# Reshaping a minibinder against a Caulobacter NTF2 family protein

The binder covers a patch of strands and loops, plus a little helix, on a nuclear transport factor 2 family protein from an unclassified Caulobacter. This surface mixes leucines, isoleucines and a tryptophan with acidic and small polar residues. The binder has 94 residues and meets it mainly through its fourth helix.

Target sequence: MTAEAERSAQQAVLAKAYEAVNAQDLVGVRDTLHPDATWPDTLEGGRLHGREAILAHFEQLFALTRPNIQLIRIVGETDGALDVEVQLLVQDHKGHIWSDTRARLTYRFADSLLSDVIILSGV

Starting binder: MKEKFKKMLKEIKKRLKRFIRRQGSDQEEFFEFLDEVFDELMEEAEEVDSEEGYDKILDELVERAIEYAKRHYGVNPVFLMLFLIALMIALKSQ

The two are predicted to dock like this:
């Protein structure tokens, strides 16, 4: 696989992940994650290790909130990562908006699947 | 109503400190800051008797915690915001 084809696959899997998050589709989220992925734990703090722990986290998150994440732009591509700017909307299940803010995120990939995310800035 | 809100503030404080400790080890200054904030918010809660007033106290908590995280390294302010929102939604639904 060429570097261009790998980048295209990485961008496609990120788009699929956002579509799944926006639809609260756990199966869709699972299909975008590397088995050994790590992720921030926004409910308990720390980091989650492994795809199944991340899915359990998303299940809890979707039970509490309706997140919506929209890609604004790809800021850069460095060392097997995508640096992005997003608009992150968080609502409860009654439709009340709790936040609607910009954030910068770095996504890392392994085997063209999401393997890590780092929250850089926002608010 | 007032006592229920004050219990919720105590629970928020407890879970917030646990969350912050998981971000890194050296959080004692943040904890001291939060102790002062929560003491002030408890005093404000004594003078409030409406849902709107309680919501304003929660908004103040979020604002002050996020502002501290922006000025001091150790806790990412976006991560902290997401945690607080999810926690407050969960506790208000009880």
């Amino acid at each position: 696989m060429t570097a261009e084809a790998e980048r295209s696959a990485q961008q496609a899997v990120l788009a699929k992940a956002y579509e799944a998050v926006n639809a609260q589709d756990l199966v869709g989220v699972r299909d975008t994650l590397h088995p050994d992925a790590t992720w921030p734990d926004t409910l308990e703090g720390g980091r989650l290790h492994g795809r199944e722990a991340i899915l359990a986290h998303f299940e809890q998150l979707f039970a509490l909130t309706r997140p919506n994440i929209q890609l604004i732009r790809i800021v850069g591509e460095t060392d097997g990562a995508l640096d992005v700017e997003v608009q992150l909307l968080v609502q409860d299940h009654k439709g009340h908006i709790w936040s609607d803010t910009r954030a910068r995120l770095t996504y890392r990939f392994a085997d063209s699947l999401l393997s890590d995310v780092i929250i850089l800035s926002g608010v | 109503m007032k006592e229920k809100f004050k219990k919720m503030l105590k629970e928020i404080k407890k879970r917030l400190k646990r969350f912050i400790r998981r971000q890194g080890s050296d959080q004692e200054e943040f904890f001291e800051f939060l102790d002062e904030v929560f003491d002030e918010l408890m005093e404000e809660a004594e003078e409030v008797d409406s849902e709107e007033g309680y919501d304003k106290i929660l908004d103040e908590l979020v604002e002050r915690a996020i502002e501290y995280a922006k000025r001091h390294y150790g806790v990412n302010p976006v991560f902290l915001m997401l945690f607080l929102i999810a926690l407050m939604i969960a506790l208000k639904s009880q």

All structures and binding outcomes here are computed predictions, not measurements. Each trial alters the current lead, initially the starting binder, and is compared with it.

## Trial 1: Position 19

Changing the binder's phenylalanine 19 to arginine is predicted to be strongly deleterious. In the current lead, this first-helix ring rests on the target's Gly45. The variant cannot be placed reliably on the target. Glycine leaves backbone exposed, which may suit a flat ring better than a flexible, charged chain.

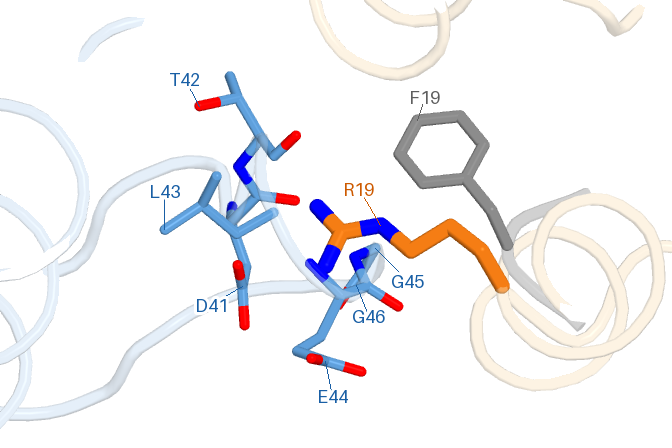
Phenylalanine 19 (gray) to arginine (orange), overlaid on the earlier pose, with target residues Asp41 to Gly46 in blue. In every panel, a dashed line is a polar contact in that particular model; the text follows the consensus of the predictions, so the two can differ.

## Trial 2: Position 22

With arginine 22 changed to asparagine, the design ranks lower. The first-helix arginine lies against the target's Glu44 and Gly45, forming a salt bridge with Glu44 and a hydrogen bond to its backbone. Asparagine is shorter and uncharged, so it cannot keep that salt bridge, and no convincing complex emerges.

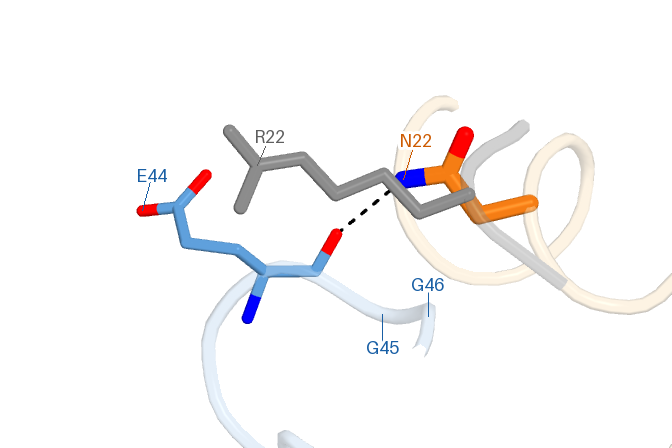
Arginine 22 to asparagine beside the target's Glu44, Gly45 and Gly46.

## Trial 3: Position 82

Substituting leucine 82 to arginine is predicted to impair binding severely. The leucine extends from the fourth helix onto the target's Thr42 and Leu88. The variant's placement is uncertain, but a charge is probably costly against such a largely nonpolar spot.

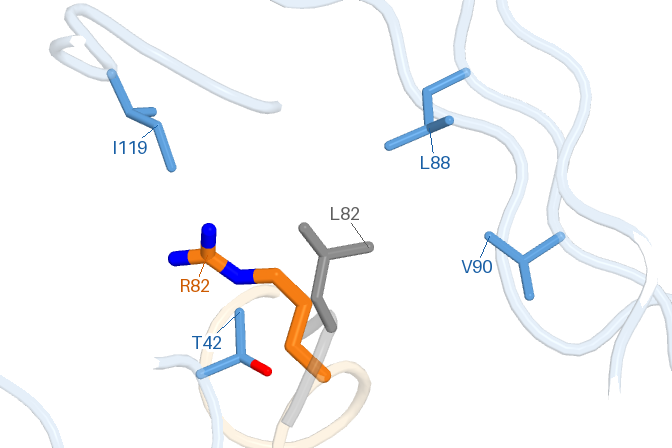
Leucine 82 to arginine among the target's Thr42, Leu88, Val90 and Ile119.

## Trial 4: Position 59

Changing aspartate 59 to leucine is predicted to be beneficial. The aspartate, in the third helix, has no consistent target contact, whereas leucine reaches the target's Trp98. Covering that broad aromatic side chain with a hydrophobic one plausibly explains the gain, although the binder's Arg22 stops packing against Glu44. This variant becomes the current lead.

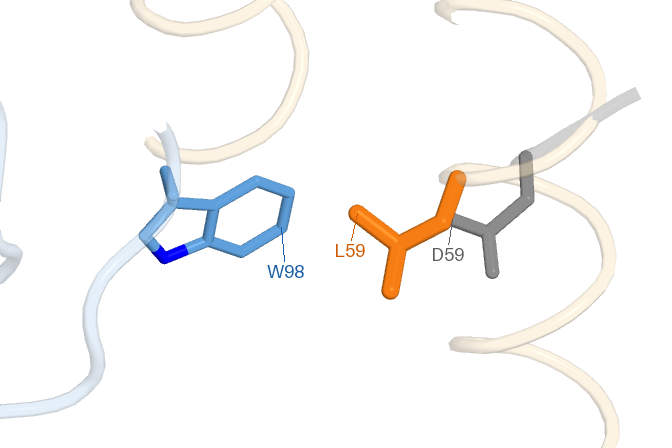
Aspartate 59 to leucine next to the target's Trp98.

## Trial 5: Positions 18, 22 and 88

Together, arginine 18 to lysine, arginine 22 to asparagine and methionine 88 to valine rank better. Neither residue at binder position 18 touches the target consistently. Asn22 gives up the hydrogen bond to the backbone of the target's Glu44, while Val88 lies against Trp98 as methionine did.

These contacts do not explain the gain, and no single substitution can be credited. Asn22 ranked lower on its own in the starting binder, so its effect may depend on its surroundings. All three are carried forward.

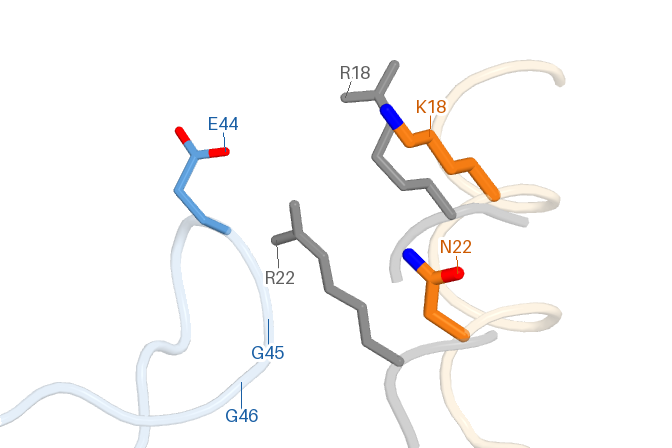
Arginine 22 to asparagine and arginine 18 to lysine, with the target's Glu44, Gly45 and Gly46.

## Trial 6: Positions 70, 76 and 79

A variant combining lysine 70 to tryptophan, asparagine 76 to valine and phenylalanine 79 to serine ranks far worse. In the current lead, Lys70 only grazes the target's Val123. The loop residue Asn76 hydrogen bonds to the backbone of Ile119 and touches Ser121, and Phe79 covers Asp41, Thr42 and Gly45. Valine lacks a hydrogen-bonding side chain and serine lacks a ring, but with no dependable structure the cause stays open.

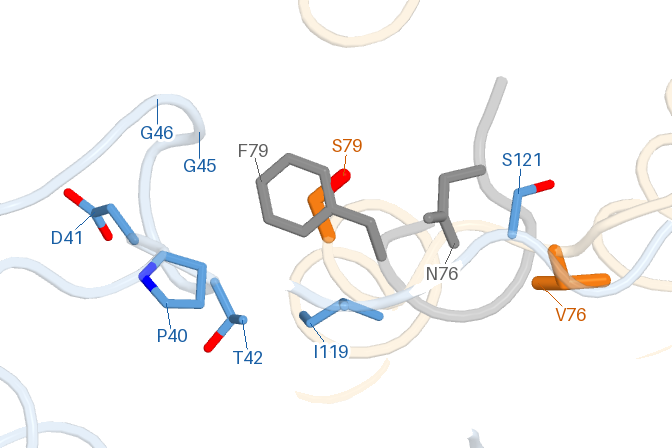
Phenylalanine 79 to serine and asparagine 76 to valine, overlaid on the earlier pose near the target's Asp41, Thr42, Ile119 and Ser121.

## Trial 7: Position 79

Taking phenylalanine 79 to glycine is predicted to be highly deleterious. The ring's coverage of the target's Asp41, Thr42 and Gly45 disappears, leaving a faint touch on Ile119. The binder's Ile85 picks up Val90, evidently too little to compensate. Glycine may both leave a gap and loosen the fourth helix.

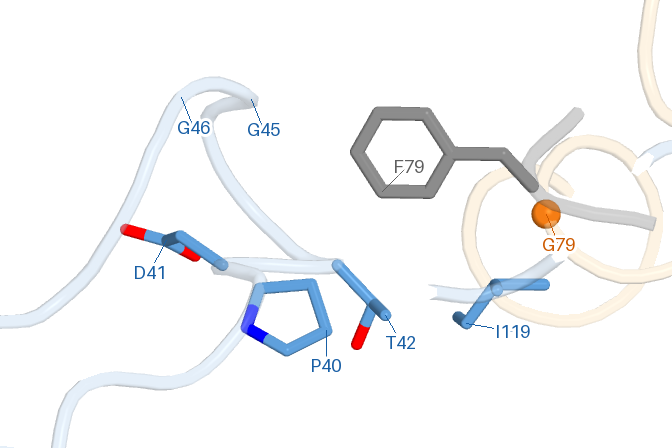
Phenylalanine 79 to glycine, with the target's Pro40, Asp41, Thr42, Gly45 and Ile119.

## Trial 8: Position 82

The design ranks much lower with leucine 82 changed to aspartate. Aspartate stays against the target's Thr42 and hydrogen bonds to it, but loses Leu88. Elsewhere, the binder's Phe19 and Phe79 leave Gly45, while Lys70 gains a hydrogen bond to Thr101. The new bonds apparently cannot repay lost hydrophobic packing and a charge in the interface.

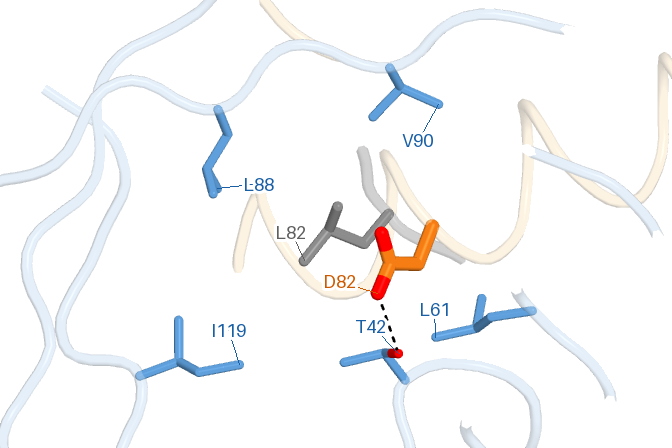
Leucine 82 to aspartate among the target's Thr42, Leu61, Leu88, Val90 and Ile119.

## Trial 9: Position 58

Changing leucine 58 to isoleucine is predicted to impair binding greatly. Leu58, in the third helix, sits against the target's Trp98. Isoleucine makes no lasting contact, and the neighboring Leu59 loses the tryptophan too. The isomers are similarly hydrophobic, so shape is the likely issue: isoleucine branches closer to the backbone.

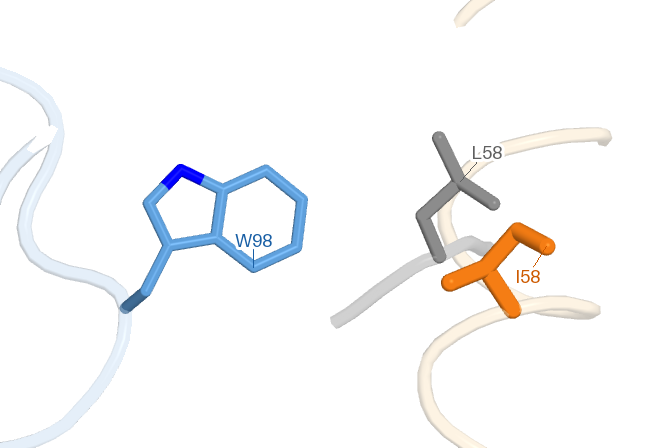
Leucine 58 to isoleucine beside the target's Trp98.

## Trial 10: Position 82

Substituting leucine 82 to valine ranks worse. Valine retains the target's Thr42 but falls short of Leu88, and the binder's Phe79 shifts from Asp41 and Gly45 toward Ile119. The setback is milder than with arginine or aspartate, suggesting that this position needs both nonpolar character and leucine's reach.

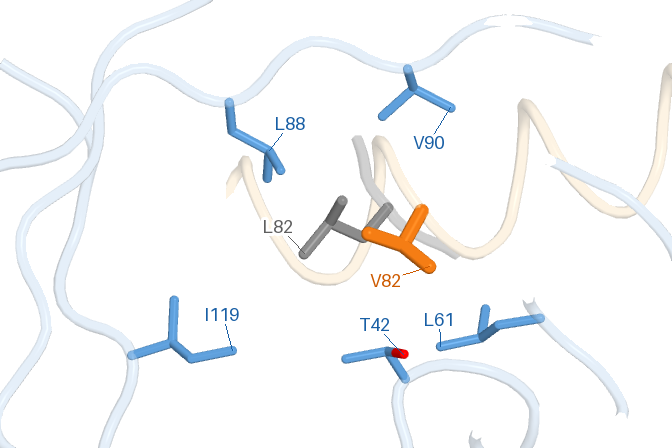
Leucine 82 to valine, with the target's Thr42, Leu61, Leu88, Val90 and Ile119.

## Trial 11: Positions 51, 62 and 76

Glutamate 51 to glutamine, valine 62 to asparagine and asparagine 76 to serine are jointly predicted to be very deleterious. The current lead's Glu51 forms a salt bridge with the target's Lys94, which neutral glutamine cannot do. Val62 has no regular target contact, and serine may be too short to copy Asn76's bond to the Ile119 backbone. The variant has no trustworthy pose, and the effects cannot be separated.

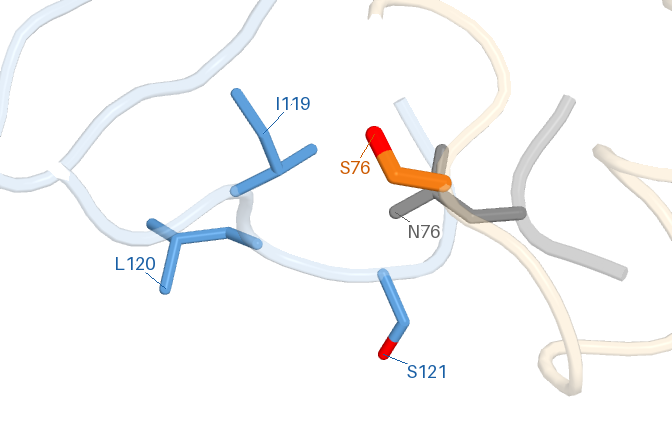
Asparagine 76 to serine near the target's Ile119, Leu120 and Ser121.

## Trial 12: Position 83

Changing phenylalanine 83 to histidine is predicted to improve binding. The fourth-helix phenylalanine simply leans on the target's Leu43, whereas histidine hydrogen bonds to the backbone of Thr42 and Leu43. A ring with polar nitrogens seems well matched to this loop's available backbone. The binder's Phe19 also gains contact with Glu44, while Ile85 loses Ser99. His83 joins the current lead.

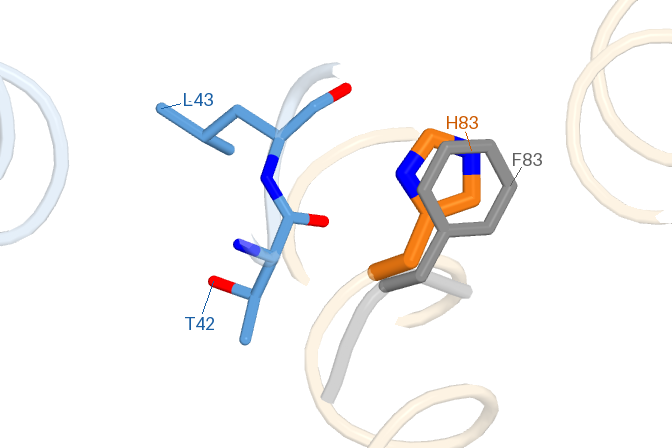
Phenylalanine 83 to histidine beside the target's Thr42 and Leu43.

## Trial 13: Position 62

The substitution of valine 62 to isoleucine is predicted to be neutral. In the current lead, this third-helix valine now touches the target's Trp98, and isoleucine does likewise. The binder's Asp55 gains contact with Trp98 and Ile85 regains Ser99, to no apparent advantage. There seems to be room for either branched side chain, and valine stays.

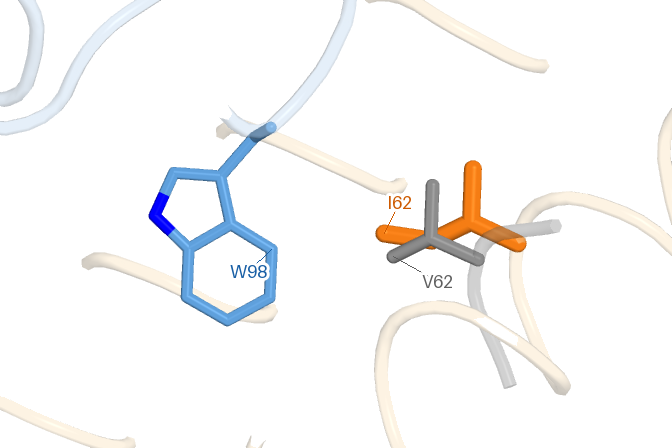
Valine 62 to isoleucine against the target's Trp98.

## Trial 14: Position 19

With phenylalanine 19 changed to proline, the design ranks far lower. Proline keeps none of the ring's contact with the target's Glu44 and Gly45, and farther away the binder's Leu82 loses Leu88. Proline may distort the first helix, but the similar result with arginine suggests that the ring itself matters.

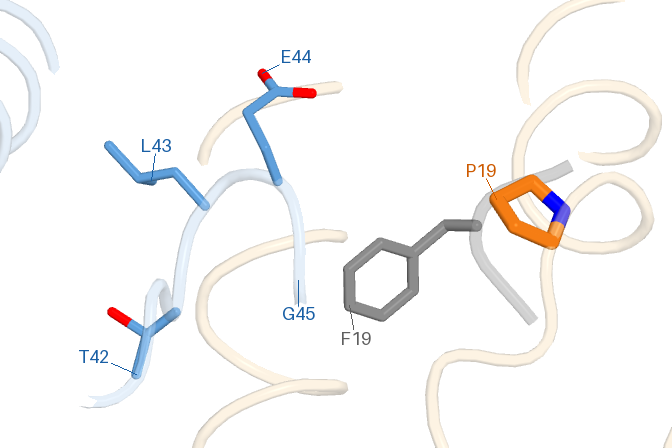
Proline in place of phenylalanine 19, with the target's Thr42, Leu43, Glu44 and Gly45.

## Trial 15: Positions 77, 78 and 83

Combining proline 77 to leucine, valine 78 to isoleucine and histidine 83 to lysine is predicted to impair binding sharply. Position 77 trades the target's Ser121 for Gly122 and Val123. Ile78 keeps Ala103 and Ile119 while adding Leu88 and Gly122. Lys83 retains the backbone bond to Leu43 and forms a salt bridge with Glu44, but drops the bond to Thr42.

Meanwhile, the binder's Phe79 loses Asp41, Leu82 loses Leu88 and Ala90 loses Leu64. The new contacts may come at the cost of how the whole fourth helix sits, though no one substitution can be blamed.

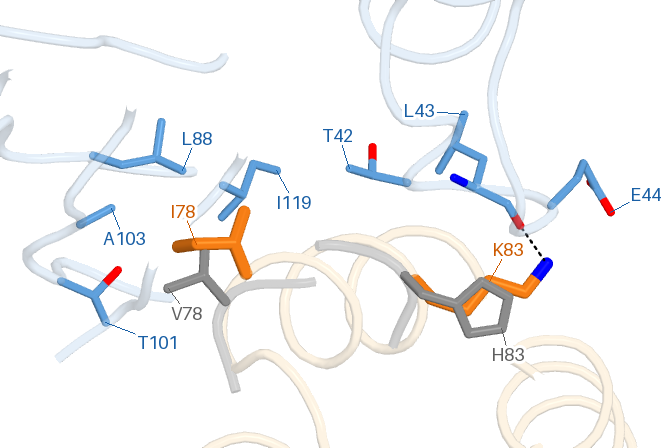
Valine 78 to isoleucine and histidine 83 to lysine, with the target's Thr42, Leu43, Glu44, Leu88, Ala103 and Ile119.

## Trial 16: Positions 55, 79 and 81

Aspartate 55 to proline, phenylalanine 79 to glutamine and methionine 81 to alanine together rank much worse. In the current lead, Asp55 just brushes the target's His96, Phe79 covers Pro40, Asp41 and Thr42, and Met81 lies across Ser99 and Thr101. No reliable complex is predicted. Losing the ring, shortening the methionine and putting proline in the third helix could each contribute.

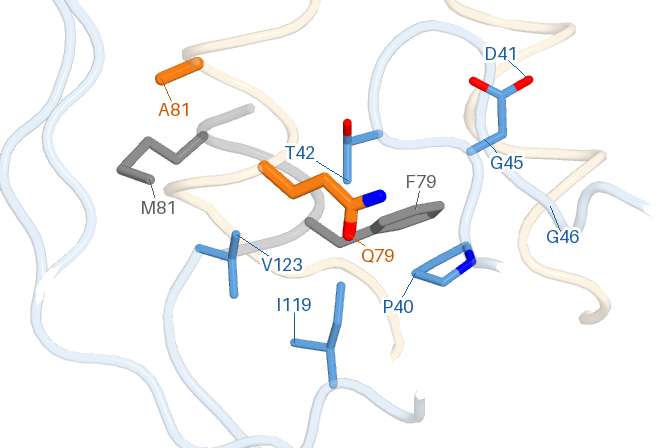
Phenylalanine 79 to glutamine and methionine 81 to alanine, with the target's Pro40, Asp41, Thr42 and Ile119.

## The final design

The best design comes from trial 12 and carries Lys18, Asn22, Leu59, His83 and Val88. It ranks far better than the starting binder, and its interface is predicted with confidence.

Final binder: MKEKFKKMLKEIKKRLKKFIRNQGSDQEEFFEFLDEVFDELMEEAEEVDSEEGYDKILLELVERAIEYAKRHYGVNPVFLMLHLIALVIALKSQ

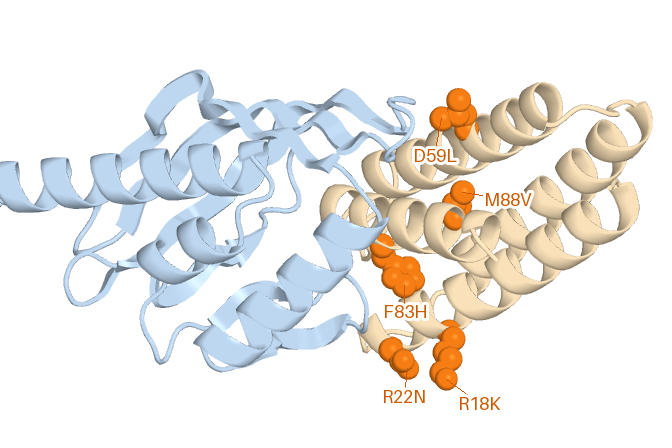
The final complex, with the target pale blue, the binder pale orange and side chains that differ from the start as orange spheres.

## What this target wants

The predictions favor hydrophobic cover for the target's Trp98. The binder's Leu58, Leu59 and Val62 supply it from the third helix, joined by Ile85, Val88, Ile89 and Lys92 from the fourth. Position 58 prefers leucine to isoleucine, while 62 accepts valine or isoleucine.

Along the target's stretch from Pro40 to Gly45, they favor aromatic rings at binder positions 19 and 79, a leucine at 82 that spans Thr42 and Leu88, and a histidine at 83 that hydrogen bonds to backbone. The binder's Asn76 bond to the Ile119 backbone and Glu51 salt bridge with Lys94 also look worth keeping, although neither was tested alone.

The predictions argue against removing the rings at 19 and 79, and against a charged or shorter side chain at 82. They also caution against gaining a hydrogen bond or salt bridge at the expense of established hydrophobic packing.